Student: The target is a DUF2147 domain-containing protein from Roseobacteraceae.

Target sequence: MRSIVLACVFGLWASAPAYAKDSIVGVWQTEPDRKELTSHIEVAPCGAGYCGRVLRAFDPTGAEVTTRNIGRMLFWDMKPQDNGTFGGGAAYVPILNVTTSNVALTLSGERLEVKGRVGLMRGTQVWTRLR

Starting antibody Fv: VH: EVQLVESGGGLIQPGGSLRLSCAASGLTFSSLVSSWVRQAPGKGLEWVSVIFGNGSTAYADSVKGRFTISRDNSKNTLYLQMNSLRAEDTAVYYCARRGNFSESWGQGTLVTVSS VL: DIQMTQSPSSLSASVGDRVTITCQASQDIDDALNWYQQKPGKAPKLLIYDASKLYTGVPSRFSGSGSGTDFTFTISSLQPEDIATYYCQQFDYTTMTFGQGTRLEIK

Predicted structure:
Amino acid sequence: MRSIVLACVFGLWASAPAYAKDSIVGVWQTEPDRKELTSHIEVAPCGAGYCGRVLRAFDPTGAEVTTRNIGRMLFWDMKPQDNGTFGGGAAYVPILNVTTSNVALTLSGERLEVKGRVGLMRGTQVWTRLR
Amino acid sequence: EVQLVESGGGLIQPGGSLRLSCAASGLTFSSLVSSWVRQAPGKGLEWVSVIFGNGSTAYADSVKGRFTISRDNSKNTLYLQMNSLRAEDTAVYYCARRGNFSESWGQGTLVTVSS
Amino acid sequence: DIQMTQSPSSLSASVGDRVTITCQASQDIDDALNWYQQKPGKAPKLLIYDASKLYTGVPSRFSGSGSGTDFTFTISSLQPEDIATYYCQQFDYTTMTFGQGTRLEIK
């Protein structure tokens, strides 16, 4: 194991493990939508909380496509909550064309669960971290 | 609180066309999801078509290419255009509306497709 | 599309009995499941949404449970007015499919 010696020399093992920062910040890949499109969502600090914005979209072959949602803010003002989720903000639900404050994000490793509710309507997606 | 009334059903021969209407009274027909559901005599419920808040639509495989859902929010009305009708399309057709906190159904309109 | 399979197709029970109907989805639908009651000649009525939540105005003898693929609907004490056909439905932002129905009769 020739690489072990280099890691020990720089104290790489004393650095925070890959999970030291449990942050929703990053770029996330959505589940496919009704048109079989996937999107890349950038989650970043914005204002007093976190925002999610559509960066890019792809068809089932992996080719990049343009949609009306490119650049759109999907959620905003999302803050850490006492139950370990992110909430207290709002989200735009594209298929319903409405905004709801009933939205929660739950981080688990490389997965981000996105739950939304608009009255009797609900939806859940699990996004996968890209970076 | 929202009342839905279907109309446009009747007797039609195979290959014919009908247009169903669903008028909402009281509140506007601004809803998150509007749909048509049918029930053949003595059979279960079958969803037919849906229109979402953003205007996108979906259809059951059995009606794709023959049926078209649409809405006119200014008239508070949902439509189902049915073309190339078949005997197996014989059913009571219900419209349904799901808003934030309520779900409303009409009482149905009978479509009979028979020679 | 998701397939929804109800069991049993029909049943008879006496007033006061506990009645149980099951519904199985062909794939994981989390808790995106509704239960409907339909009386003869009437439109369906929503009873339960999100697998277990009681719709406004629905009597508390009706309940639902389950998540994933297996769901249960229960009437804790059957009443004469509960004679109907009951349907499960997968329904969320993107999909909606009914089970084939369960016809409930009073002995």

Tutor: Every structure and outcome here is a computed prediction, with no laboratory measurement behind it.

Student: Numbering each chain sequentially, what does VH F52Q + T57Y do?

Tutor: VH F52, in CDR-H2, packs against target R34 and I95, while VH T57 only grazes R34. Predicted binding is much weaker than for the starting design, our template, and no reliable pose emerges. Losing the aromatic packing could be responsible, but so could the added tyrosine.

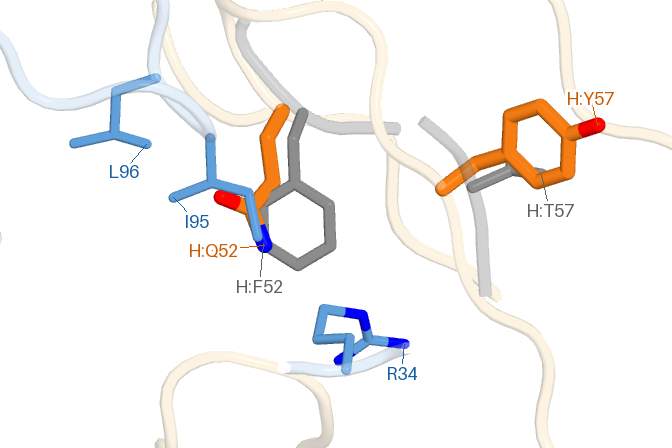
VH F52Q + T57Y overlaid on the template's pose near target R34, I95 and L96, with old side chains gray, new ones orange and target residues blue. In every panel, a dashed line is a polar contact in that particular model; the text goes by what most predictions agree on, which may be fewer bonds.

Student: What about VH G53A?

Tutor: The glycine makes a backbone hydrogen bond with target I95. Computed binding is essentially unchanged, so the template stays. Alanine packs against target L96 but loses the bond, perhaps an even trade.

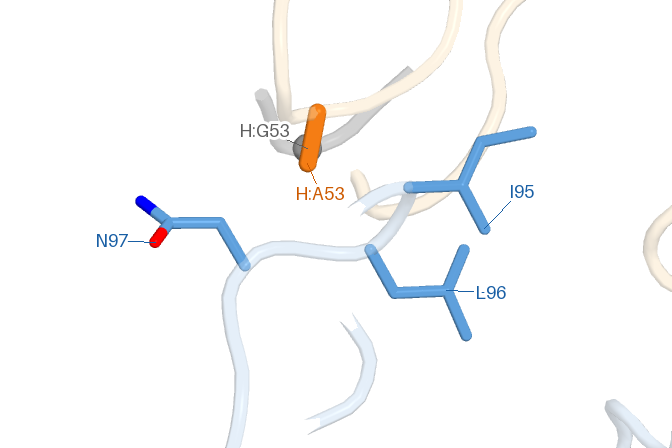
VH G53A beside target I95, L96 and N97.

Student: And VH G53H + VL D31E?

Tutor: Besides that same glycine, this changes VL D31 in CDR-L1, which forms a salt bridge with target R122. The pair is expected to hurt badly, and the variant has no dependable pose. Histidine may crowd the backbone contact, or the longer glutamate may misplace its charge.

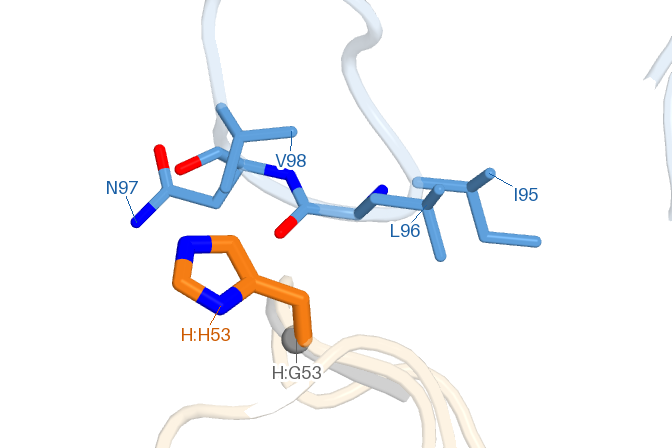
VH G53H overlaid on the template's pose near target I95, L96, N97 and V98.

Student: How does VH V33F fare?

Tutor: This CDR-H1 valine rests against target M121. The variant is expected to be a weaker binder. Phenylalanine still touches M121, but VL Y93 loses its packing on target I95, suggesting that the larger ring disturbs the neighboring fit.

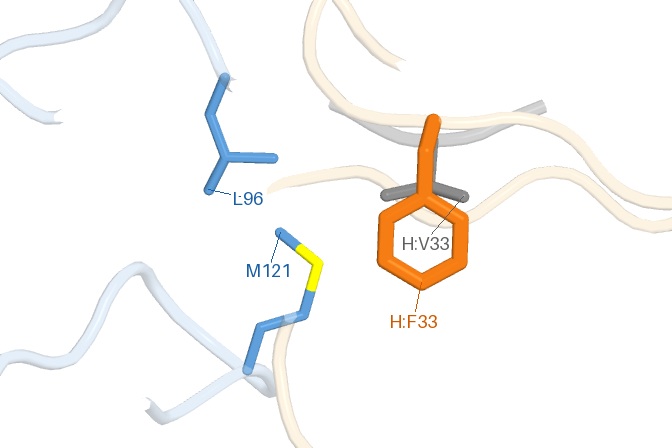
VH V33F with target L96 and M121.

Student: What happens with VH G99F + VL Y93Q?

Tutor: VH G99, in CDR-H3, only brushes target L120. VL Y93, in CDR-L3, lies against target V93, I95, L96, M121, R122 and G123, and hydrogen-bonds to the G116 backbone. Computed binding goes down sharply, with no trustworthy pose. Glutamine probably cannot cover that largely nonpolar patch, though replacing the glycine may also matter.

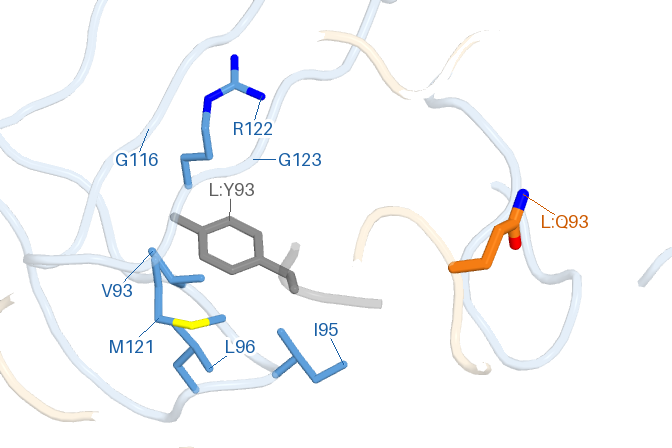
VL Y93Q overlaid on the template's pose among target V93, I95, L96, G116 and M121 to G123.

Student: And VH N54Y + VL Y55F?

Tutor: VH N54 packs against target P94 and I95 and hydrogen-bonds to the backbone of each. VL Y55, in CDR-L2, contacts target L120. Predicted binding is far weaker, and the placement becomes uncertain. I suspect the loss of asparagine's compact polar fit more than the missing hydroxyl, but this pair cannot settle it.

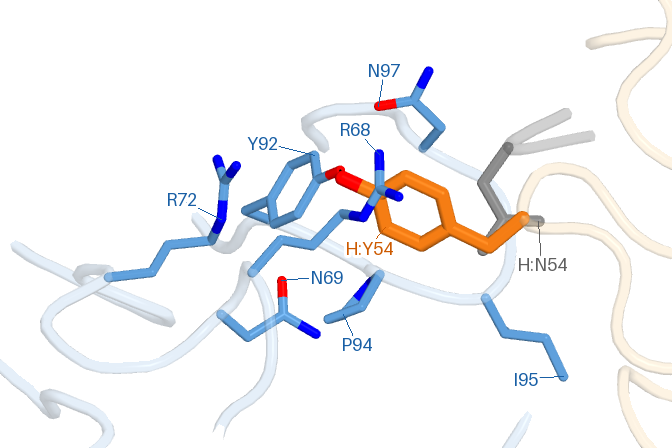
VH N54Y near target R68, P94, I95 and N97.

Student: What does VH G53S do?

Tutor: It again replaces the glycine bonded to target I95. This is expected to hurt severely, and no convincing pose remains. Since alanine is tolerated, the hydroxyl may sit poorly near target I95 and L96, though the contacts don't explain so large an effect.

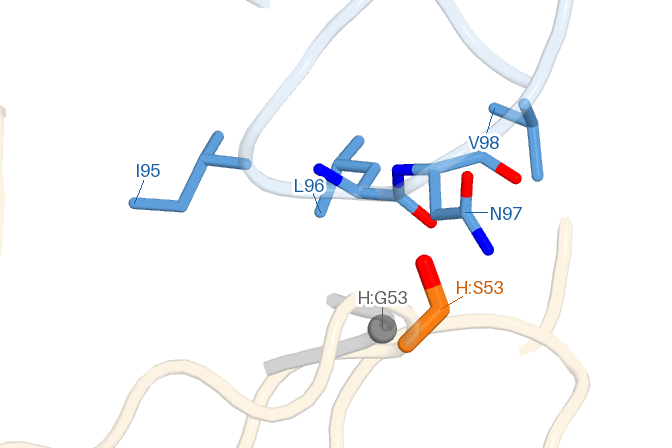
VH G53S overlaid on the template's pose beside target I95, L96, N97 and V98.

Student: How about VL Y93W + M96F?

Tutor: VL Y93 covers the patch around target L96 and R122, whereas VL M96 has no stable target contact. Computed binding goes up, and this becomes the template. Tryptophan covers much the same surface, packs against target G116 and makes a backbone hydrogen bond with R122. Its broader ring plausibly fits better, but VL F96, still without steady contact, could help indirectly.

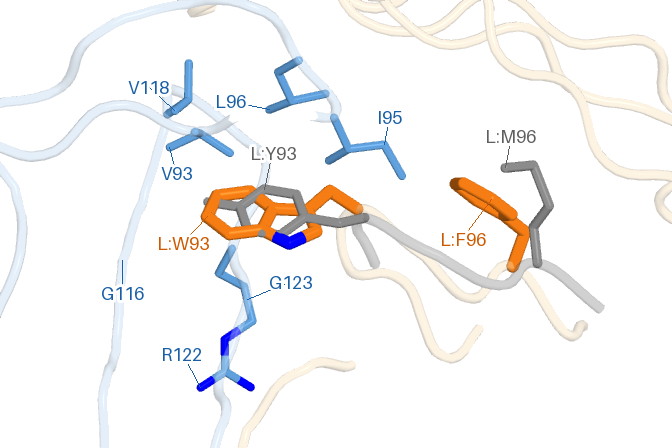
VL Y93W + M96F with target V93, I95, L96, G116, V118, R122 and G123.

Student: What about VH S56D?

Tutor: This CDR-H2 serine hardly reaches target I95. The mutation is expected to help and joins the template. Aspartate forms salt bridges with target K35 and R68, so the gain likely comes from placing a negative charge beside previously unused positive ones.

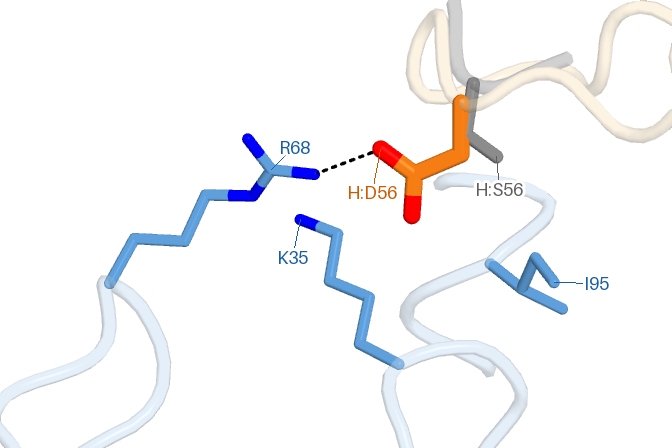
VH S56D with target K35, R68 and I95.

Student: And VL W93Q?

Tutor: In the template, the tryptophan spans target V93, I95, L96, G116 and M121 to G123. Predicted binding is weaker, so we keep it. Glutamine holds no steady contact, and both VH L32 and VL F91 lose target M121, although VL T94 gains packing on target R34. The ring seems to hold the surrounding interface in place too.

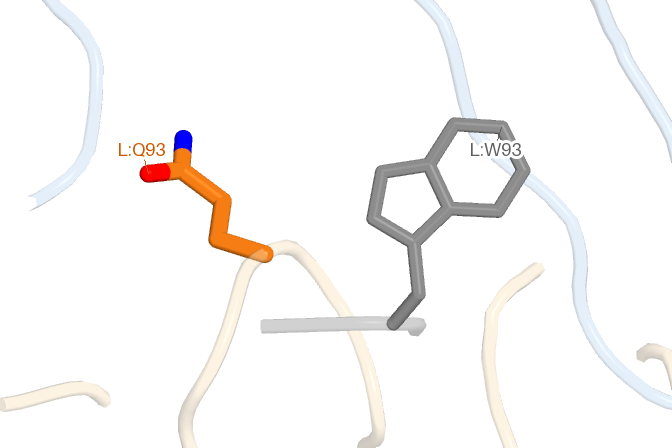
VL W93Q, with the template laid onto the variant's pose.

Student: What comes of VH N54G + D56S?

Tutor: VH N54 sits against target P94 and I95, and VH D56 pairs with target K35 and R68. The variant is expected to be a weaker binder. Glycine keeps the backbone bond to I95 but loses the packing, and serine loses the salt bridges. Undoing the aspartate's gain could be explanation enough, leaving glycine's share unclear.

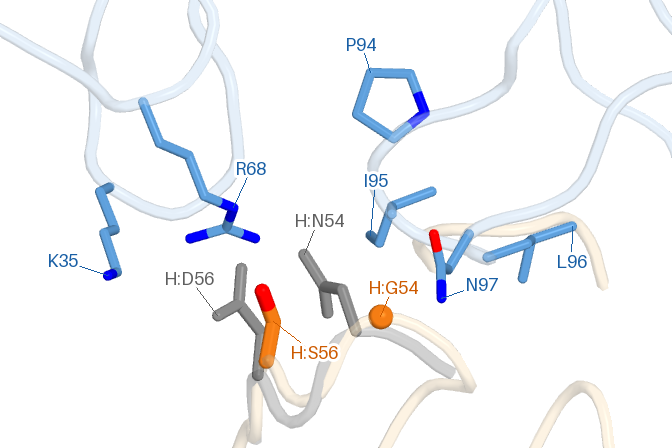
VH N54G + D56S near target K35, R68, P94 and I95.

Student: And VH N54R + VL Y49S?

Tutor: Along with the asparagine against target P94 and I95, this replaces a framework tyrosine that packs on target L120. Computed binding goes down steeply, with no credible pose. Arginine may be repelled by target R68, and serine likely leaves L120 less covered. Either could contribute.

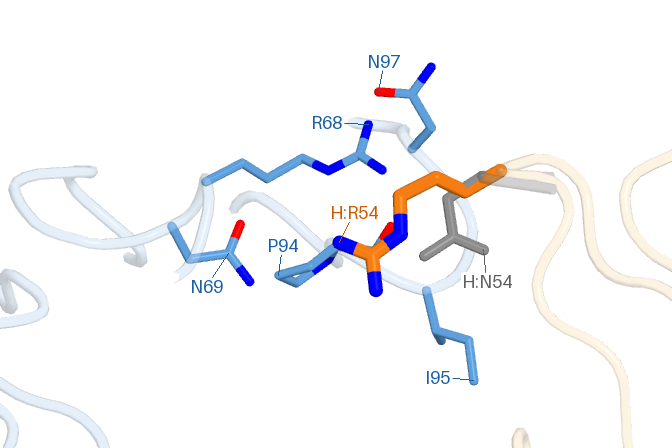
VH N54R near target R68, N69, P94, I95 and N97.

Student: What does VH N100Q + VL D31T do?

Tutor: VH N100, in CDR-H3, shares a backbone hydrogen bond with target L120, and VL D31 pairs with target R122. Predicted binding is stronger, and both mutations enter the template. Glutamine keeps the bond and reaches target V118. Threonine scarcely touches R122, but VL D50 gains a salt bridge to it. The extra packing and the rearranged charge pairing may both help, and neither mutation is tested alone.

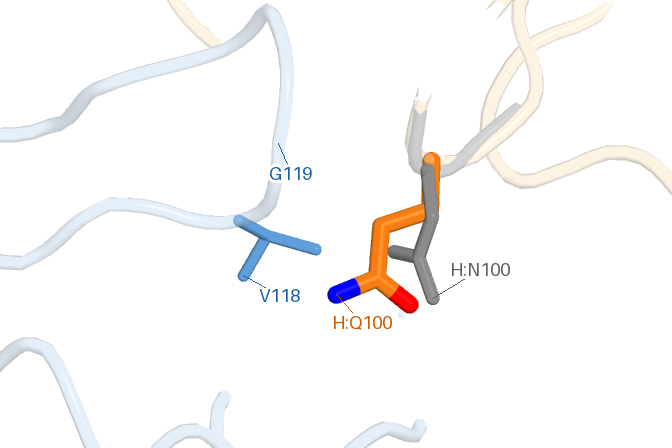
VH N100Q with target V118 and G119.

Student: How about VH F101Y + VL Y55R?

Tutor: VH F101 lies on target G119, and VL Y55 on target L120. Computed binding holds about level, and the template is unchanged. Both contacts persist, presumably because tyrosine keeps the ring and arginine's long carbon chain can rest against leucine.

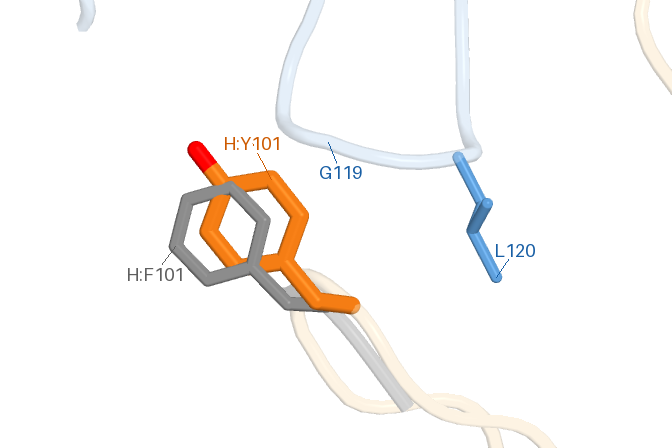
VH F101Y with target G119 and L120.

Student: And VH N54Y + Q100L?

Tutor: VH N54 packs against target P94 and I95, and VH Q100 against target V118. The variant is expected to be a much weaker binder. Yet both backbone bonds survive, tyrosine adds contacts with target R68 and N97, including a hydrogen bond to R68, and leucine adds target G119. These contacts don't explain the drop. Every variant replacing VH N54 fares worse, which casts suspicion there, but each carries another mutation.

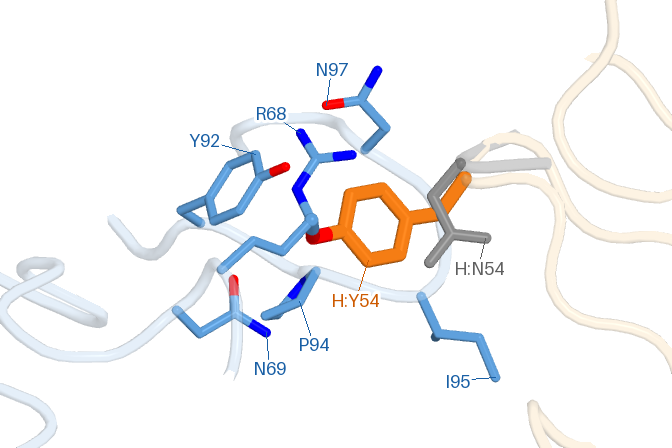
VH N54Y among target R68, N69, Y92, P94, I95 and N97.

Student: What about VL Y55N?

Tutor: The tyrosine packs against target L120. Predicted binding is about the same, so the template stands. Asparagine only skims L120, suggesting that this contact is dispensable, perhaps because VL Y49 and VH R98 also cover that leucine.

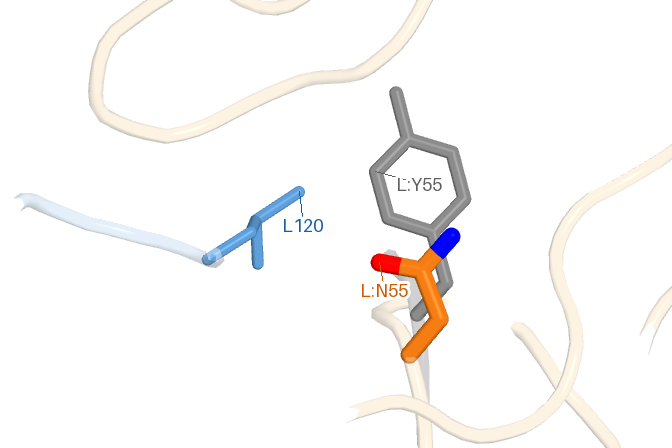
VL Y55N beside target L120.

Student: Which design is best overall?

Tutor: The template carrying VH S56D + N100Q and VL D31T + Y93W + M96F. Its predicted binding is far stronger than the starting design's, and its interface is modelled with confidence.

Final sequence: VH: EVQLVESGGGLIQPGGSLRLSCAASGLTFSSLVSSWVRQAPGKGLEWVSVIFGNGDTAYADSVKGRFTISRDNSKNTLYLQMNSLRAEDTAVYYCARRGQFSESWGQGTLVTVSS VL: DIQMTQSPSSLSASVGDRVTITCQASQDIDTALNWYQQKPGKAPKLLIYDASKLYTGVPSRFSGSGSGTDFTFTISSLQPEDIATYYCQQFDWTTFTFGQGTRLEIK

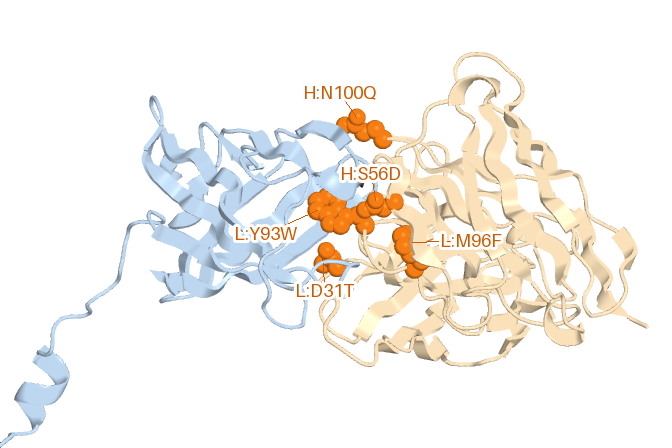
The final complex, with the target pale blue, the binder pale orange and side chains that differ from the start as orange spheres.

Student: So what does this target want from a binder?

Tutor: The predictions favor a large aromatic at VL 93, tryptophan in the best design, covering target V93, I95, L96, G116, R122 and G123. They also favor acidic partners for the target's basic residues: VH D56 for K35, VL D30 for K115 and R122, and VL D50 for R117 and R122.

Against target P94 and I95, the favored CDR-H2 keeps F52, glycine or alanine at 53, and N54, though the evidence for F52 and N54 comes from paired mutations. Target V118 to M121 takes nonpolar packing from VH L32, V33 and F101 and VL Y49 and F91, with VH Q100 reaching V118 and bonding to the L120 backbone. VL 55 appears tolerant.

The predictions argue against phenylalanine at VH 33, serine at VH 53 and glutamine at VL 93 and, less certainly, against bulky residues at VH 53 or 54.